# A nanobody against a Mailhella GlcG/HbpS family protein

The nanobody covered a patch of helices, strands and loops on a GlcG/HbpS family heme-binding protein from Mailhella, with exposed backbone among charged and hydrophobic side chains. All structures and outcomes here were computed, and none was confirmed by experiment.

Target sequence: MVDVTLYHSIRNILNSLDELAADGAPVCLAIMHNDGALAALLRMPGVPGRIEHMAKGKAYTSVKMGCTTSALHDRLVRENITLADFMDPGMTSMPGGVPLIDKEGGILLGIGVSGRTAAEDEVLALRIRDMLQNDLNK

Starting nanobody: EVQLVESGGGVVQPGGSLRLSCVASRIISSLNRVAWYRQTPGNQRDWLATILLDGYKQYADSVKGRFTVSRDNAKNTVYLQMNSLRPEDTALYYCRDRLPGYWGQGTLVTVSS

Structure prediction before any mutation:
Amino acid sequence: MVDVTLYHSIRNILNSLDELAADGAPVCLAIMHNDGALAALLRMPGVPGRIEHMAKGKAYTSVKMGCTTSALHDRLVRENITLADFMDPGMTSMPGGVPLIDKEGGILLGIGVSGRTAAEDEVLALRIRDMLQNDLNK
Amino acid sequence: EVQLVESGGGVVQPGGSLRLSCVASRIISSLNRVAWYRQTPGNQRDWLATILLDGYKQYADSVKGRFTVSRDNAKNTVYLQMNSLRPEDTALYYCRDRLPGYWGQGTLVTVSS
Repeated sequence: MVDVTLYHSIRNILNSLDELAADGAPVCLAIMHNDGALAALLRMPGVPGRIEHMAKGKAYTSVKMGCTTSALHDRLVRENITLADFMDPGMTSMPGGVPLIDKEGGILLGIGVSGRTAAEDEVLALRIRDMLQNDLNK
Repeated sequence: EVQLVESGGGVVQPGGSLRLSCVASRIISSLNRVAWYRQTPGNQRDWLATILLDGYKQYADSVKGRFTVSRDNAKNTVYLQMNSLRPEDTALYYCRDRLPGYWGQGTLVTVSS
């Protein structure tokens, strides 16, 4: 049961965030459902409140575009188009957003991490995606 | 509007290899999520592999270790490298862009002993 598995996996990620983020600056983690509604949000102590908005935007974008926000950035540069061309002010191409997919490529969740450099945010978001993906594959 | 065109099919002996290509017809294609399927007559399409824009990949158990999906974003192309081919791999092969959801005509792979 995908929904029940995701619920438990998200809870486990939230419970483990201190340990997952122990290698660097504290972060804000946002997880969004494929309908764009927030599934979870956890801002670690010391993270400024403004970082919450960016974490949510990264998660949102990964759901809407079905790709990492860094891959979206590379695509925008490659195709010589801008983020504004998508007419969605909630989107960002700042790295740190990662989608979770089912096997056939259907979007399940969006993961957004902020609080570090954009590259470091993405590393942590990818680790979280891998943990969630491993749980789904069990 | 986006169309995907499959190519690279052909006849090969068992144990042989083929590389299939999936090319988007328009530069603004999403290609954010591409999946490969195959179909034998009278059966449903079987999912084989998925690749995302960032290179994240998943494989069906039946092809894991023999098939590799890859992409060249500069060419707007996704590939399916098929190694150690078996007669049961004979099928019509399709790629599908998950965002628009269209199917092409496919490319035929025949593995003949």

Replacements refer to the nanobody, and numbering is sequential along each chain, not by an antibody scheme.

## 1. S29D/T50Y

In CDR1, S29 grazed target R75 and E79, while T50 in CDR2 hydrogen-bonded to the target's K103 backbone and packed against its E104. The calculation strongly disfavored the pair. No reliable complex emerged; tyrosine may have crowded the loop, or aspartate repelled E79.

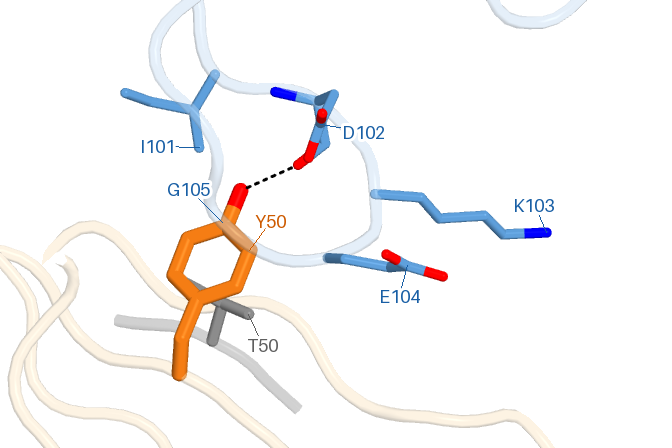
T50Y near target K103 and E104, with the old side chain gray, the new one orange and target residues blue. Throughout, dashed lines are the polar contacts of just the one model drawn; the description keeps to bonds found in a majority of the models.

## 2. L53W

CDR2's L53 rested against target C67, A71 and R75. Tryptophan was far inferior by the score. The binder's placement became uncertain, suggesting too little room for a large, rigid ring.

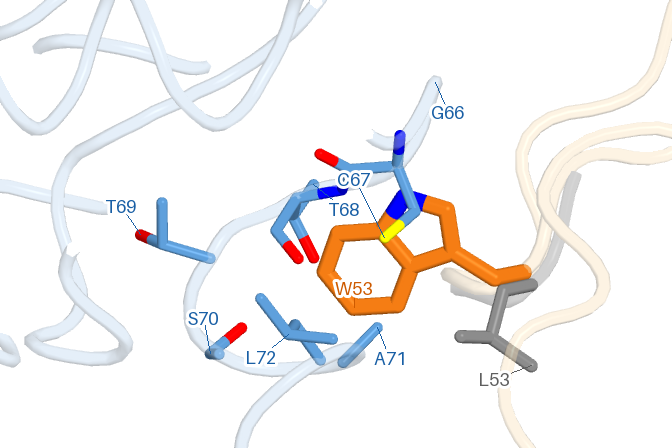
L53W laid onto the earlier design's pose, near target C67, T68 and A71.

## 3. D54E/L99Q

D54 in CDR2 leaned on target T68, and L99 in CDR3 had no lasting contact. The variant came out ahead in the prediction and became the running best. E54 still met T68, and Q99 brushed target K64 and M65. Glutamate's reach or glutamine's polarity may have helped, but the contacts changed too little to say.

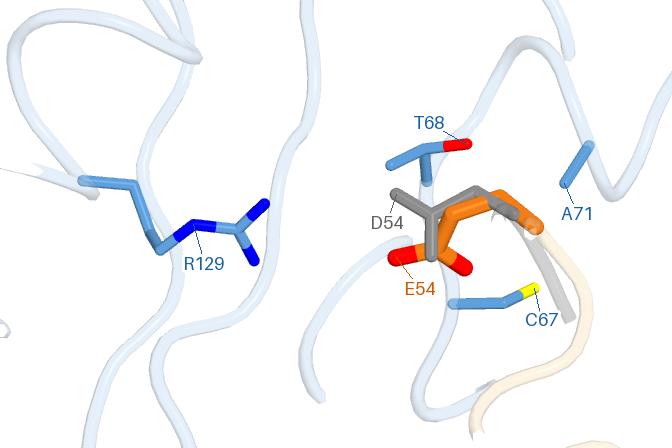
D54E near target T68, A71 and R129.

## 4. S30I/N32V/Y56D

In CDR1, S30 skimmed target R75 and N32 hydrogen-bonded to the target's M65 backbone. CDR2's Y56 lay against target I101 and R129 and bonded to Q133. This set was inferior by the score. I30 packed against target R75 and V32 against G66, but D56 made no stable contact, and the binder's L53 and Q58 also lost contacts. Losing the aromatic ring was one plausible cause.

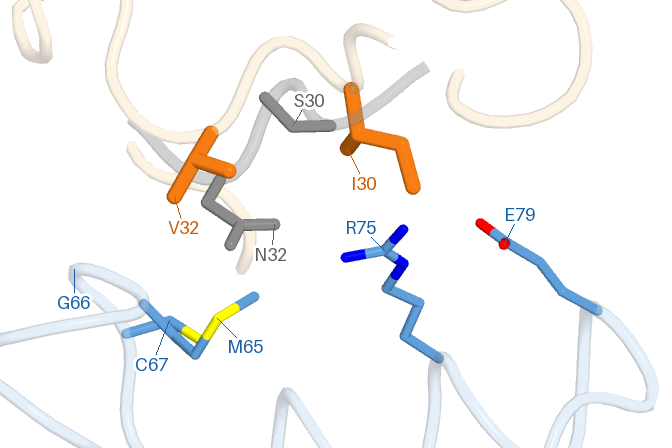
N32V and S30I near target M65, G66 and R75.

## 5. L53D

L53 still sat against target C67, A71 and R75. The calculation favored aspartate, which was carried forward. D53 hydrogen-bonded to target T68 and touched A71, while neighboring E54 gained a salt bridge to target R129. These polar contacts apparently outweighed the loss of leucine's packing and of N32's backbone bond.

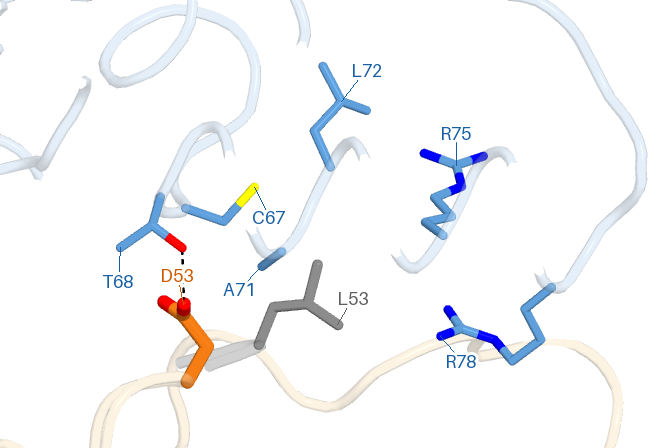
L53D near target T68, A71 and R75.

## 6. Q58N

Q58 in CDR2 hydrogen-bonded to the target's D102 and K103 backbone and to its Q133 and N137. Asparagine came out about level, leaving the running best unchanged. The shorter amide only grazed K103 and N137, so those bonds seemed to matter less than the structure implied.

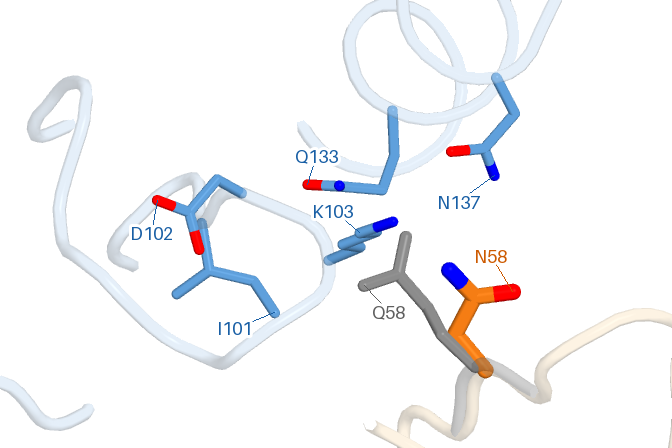
Q58N near target D102, K103, Q133 and N137.

## 7. S30Q/Y56D/Q99L

S30 lightly touched target R78, and Y56 packed against target R129 and Q133 while bonding to N137. Q99 now hydrogen-bonded to the target's K64 and G66 backbone. The variant fell far behind in the prediction. No dependable pose was found, perhaps because the ring at 56 and the amide at 99 were removed together.

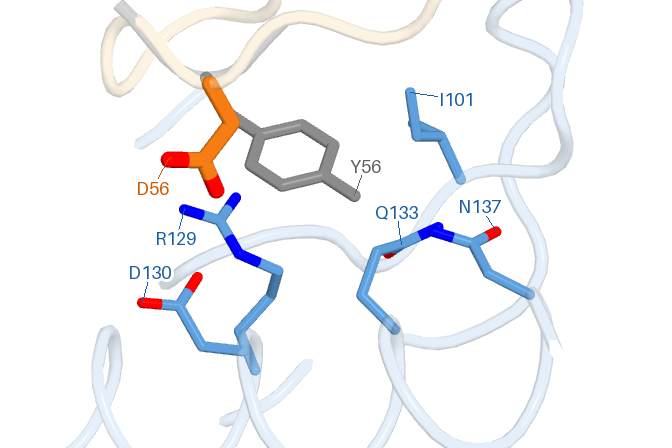
Y56D laid onto the earlier design's pose, near target I101, R129 and Q133.

## 8. R98K

CDR3's R98 bonded to the target's E104 backbone and lay along E104 and G105. By the score, lysine was roughly equivalent, and R98 stayed. K98 retained only the G105 contact, and framework Y37 lost touch with E104. The binder's T50 gained a bond to the E104 backbone, which may have compensated.

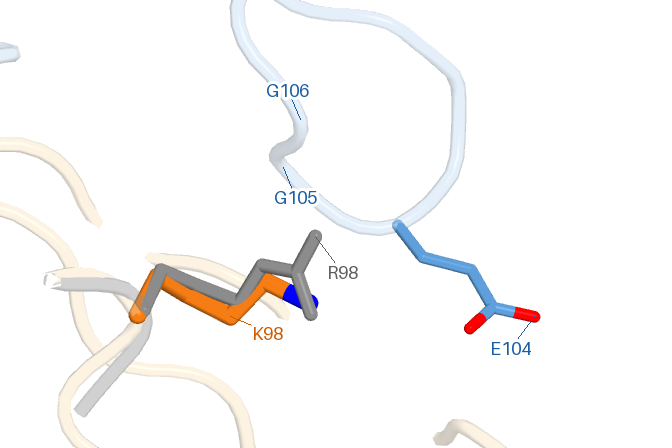
R98K near target E104, G105 and G106.

## 9. D53M/Y56W/R98N

D53 bonded to target T68, Y56 lay against target R129 and Q133, and R98 held the target's E104 backbone. The combination was heavily disfavored by the calculation. It gave no trustworthy pose, possibly because it disturbed separate parts of the interface at once.

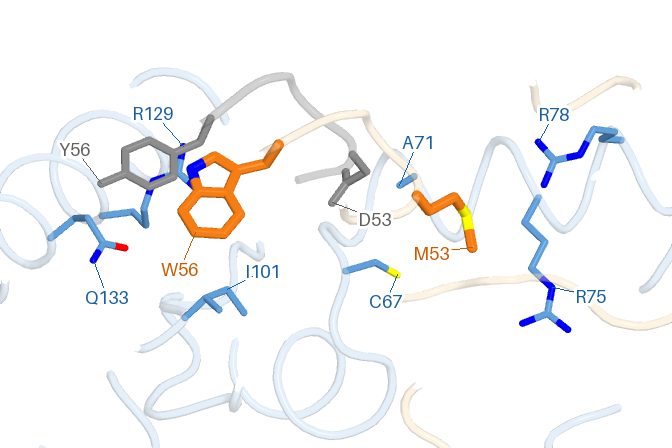
Y56W and D53M near target A71, R75, R129 and Q133.

## 10. S29T/T50S

S29 brushed target R78 and E79, and T50 hydrogen-bonded to the target's K103 backbone. The pair proved far inferior by the score. S50 kept that bond, and T29 had no persistent contact. The contacts did not explain so large a drop.

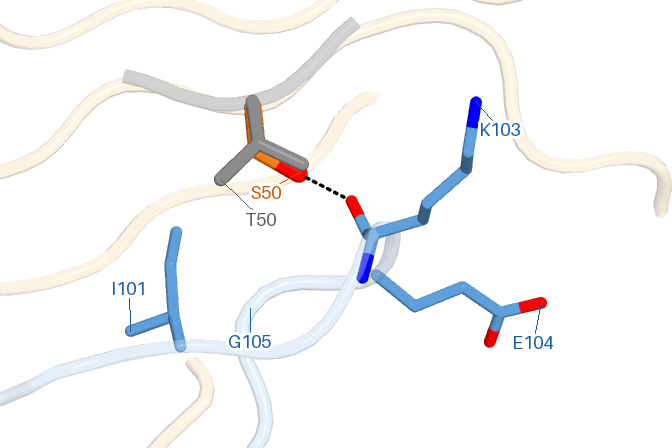
T50S near target K103, E104 and G105.

## 11. R33L/Y56Q

CDR1's R33 hydrogen-bonded to the target's G66 and G105 backbone and packed against I107, while Y56 met target R129, Q133 and N137. The prediction put this variant far behind. Its pose was unresolved. Leucine cannot make arginine's side-chain bonds and glutamine lacks tyrosine's flat face, so either could have been responsible.

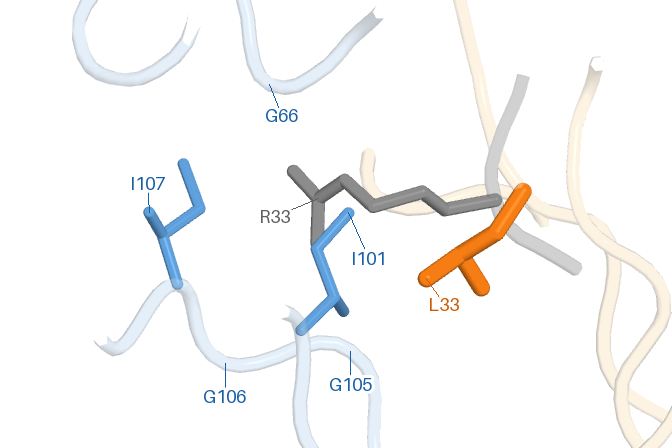
R33L near target G66, G105 and I107.

## 12. R33L/Q99S

R33 linked the target's G66 and G105 backbone, and Q99 bonded to its K64 and G66 backbone. The calculation strongly disfavored these replacements. Again no credible pose formed, this time with Y56 intact. That cast suspicion on R33L, although serine may also have been too short at 99.

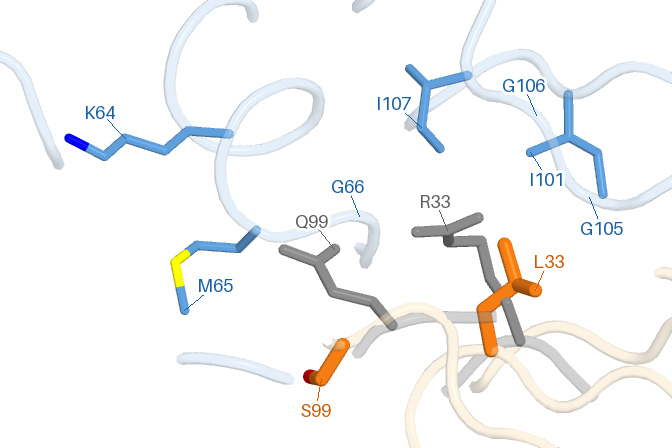
R33L and Q99S near target K64, G66 and G105.

## 13. N32L/D53L/P100R

N32 touched target C67, D53 bonded to target T68, and P100 in CDR3 had no regular partner. This design was superior by the score and became the running best. L32 packed against target R75, and the restored L53 against C67, A71 and R75. The binder's S30 gained a hydrogen bond to target E79, as did W47 and T50 to the target's E104 backbone.

The leucines may have jointly covered the aliphatic stem of R75, though no replacement was isolated. R100 brought a like charge near R75, so its contribution was doubtful.

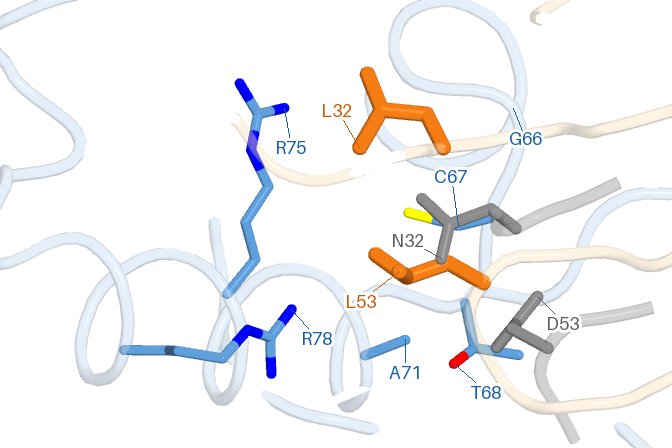
D53L and N32L near target C67, A71 and R75.

## 14. R33W/L52Y/E54L

R33 bonded to the target's G105 backbone, CDR2's L52 rested on target I101, and E54 bonded to the target's T68 backbone. The set came out far behind in the prediction. No convincing complex formed; the new rings may have crowded the I101 region while polar contacts were lost.

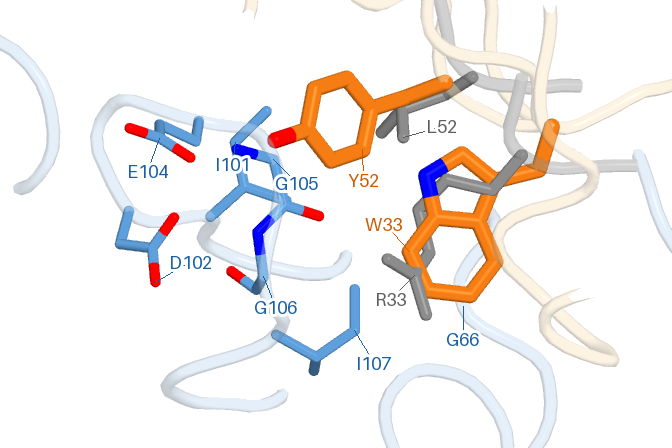
R33W and L52Y laid onto the earlier design's pose, near target I101, G105 and I107.

## 15. S30P

S30 hydrogen-bonded to target E79. Proline was disfavored by the calculation. P30 packed against target R75 and E79 but could not donate a hydrogen bond, and framework D61 lost its salt bridge to target K103. The missing donor or a stiffer CDR1 may have been the cause.

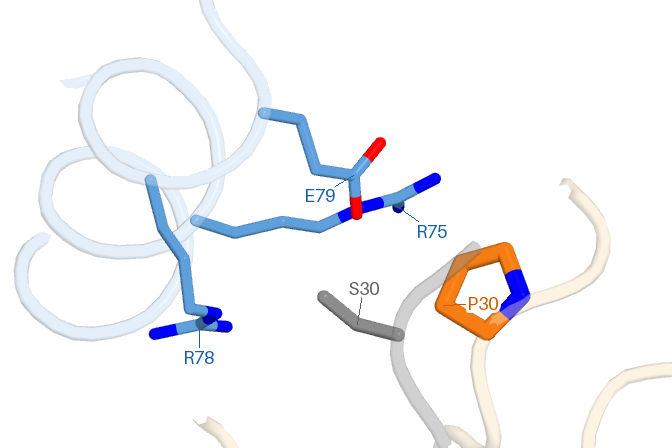
S30P near target R75, R78 and E79.

## What the target wanted from a binder

The best design came from trial 13 and differed from the start by N32L/D54E/L99Q/P100R. It was far superior to the start by the score, with a confidently predicted interface.

Final nanobody: EVQLVESGGGVVQPGGSLRLSCVASRIISSLLRVAWYRQTPGNQRDWLATILLEGYKQYADSVKGRFTVSRDNAKNTVYLQMNSLRPEDTALYYCRDRQRGYWGQGTLVTVSS

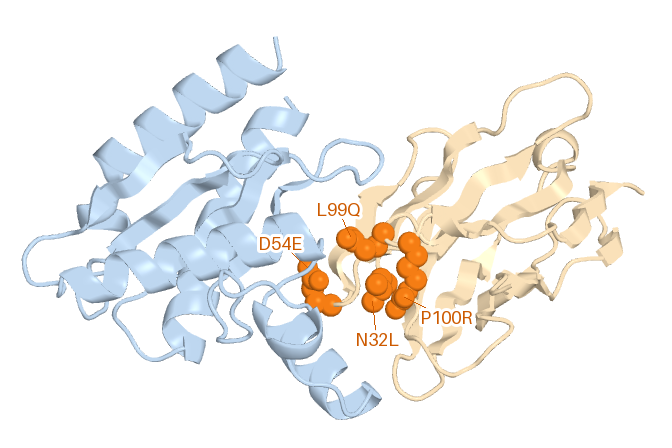
The whole final complex, with the target pale blue, the binder pale orange and side chains that differ from the start as orange spheres.

The predictions favored hydrogen bonds to exposed target backbone: from the binder's R33 to G105, from W47, T50 and R98 to E104, from E54 to T68, and from Q99 to K64. They also favored moderately sized hydrophobic side chains, with L32 and L53 against the target's R75 helix and L52 beside Y56 over target I101. Position 53 also accepted aspartate, which was preferred while N32 and P100 were present. At 30, a small donor facing target E79 was favored over proline, whereas Q58N and R98K were each tolerated.

The clearest replacements to avoid were L53W and S30P, both tested alone. Every variant that replaced R33, T50 or Y56 also came out behind, so the predictions favored keeping them, although each was only changed alongside other residues.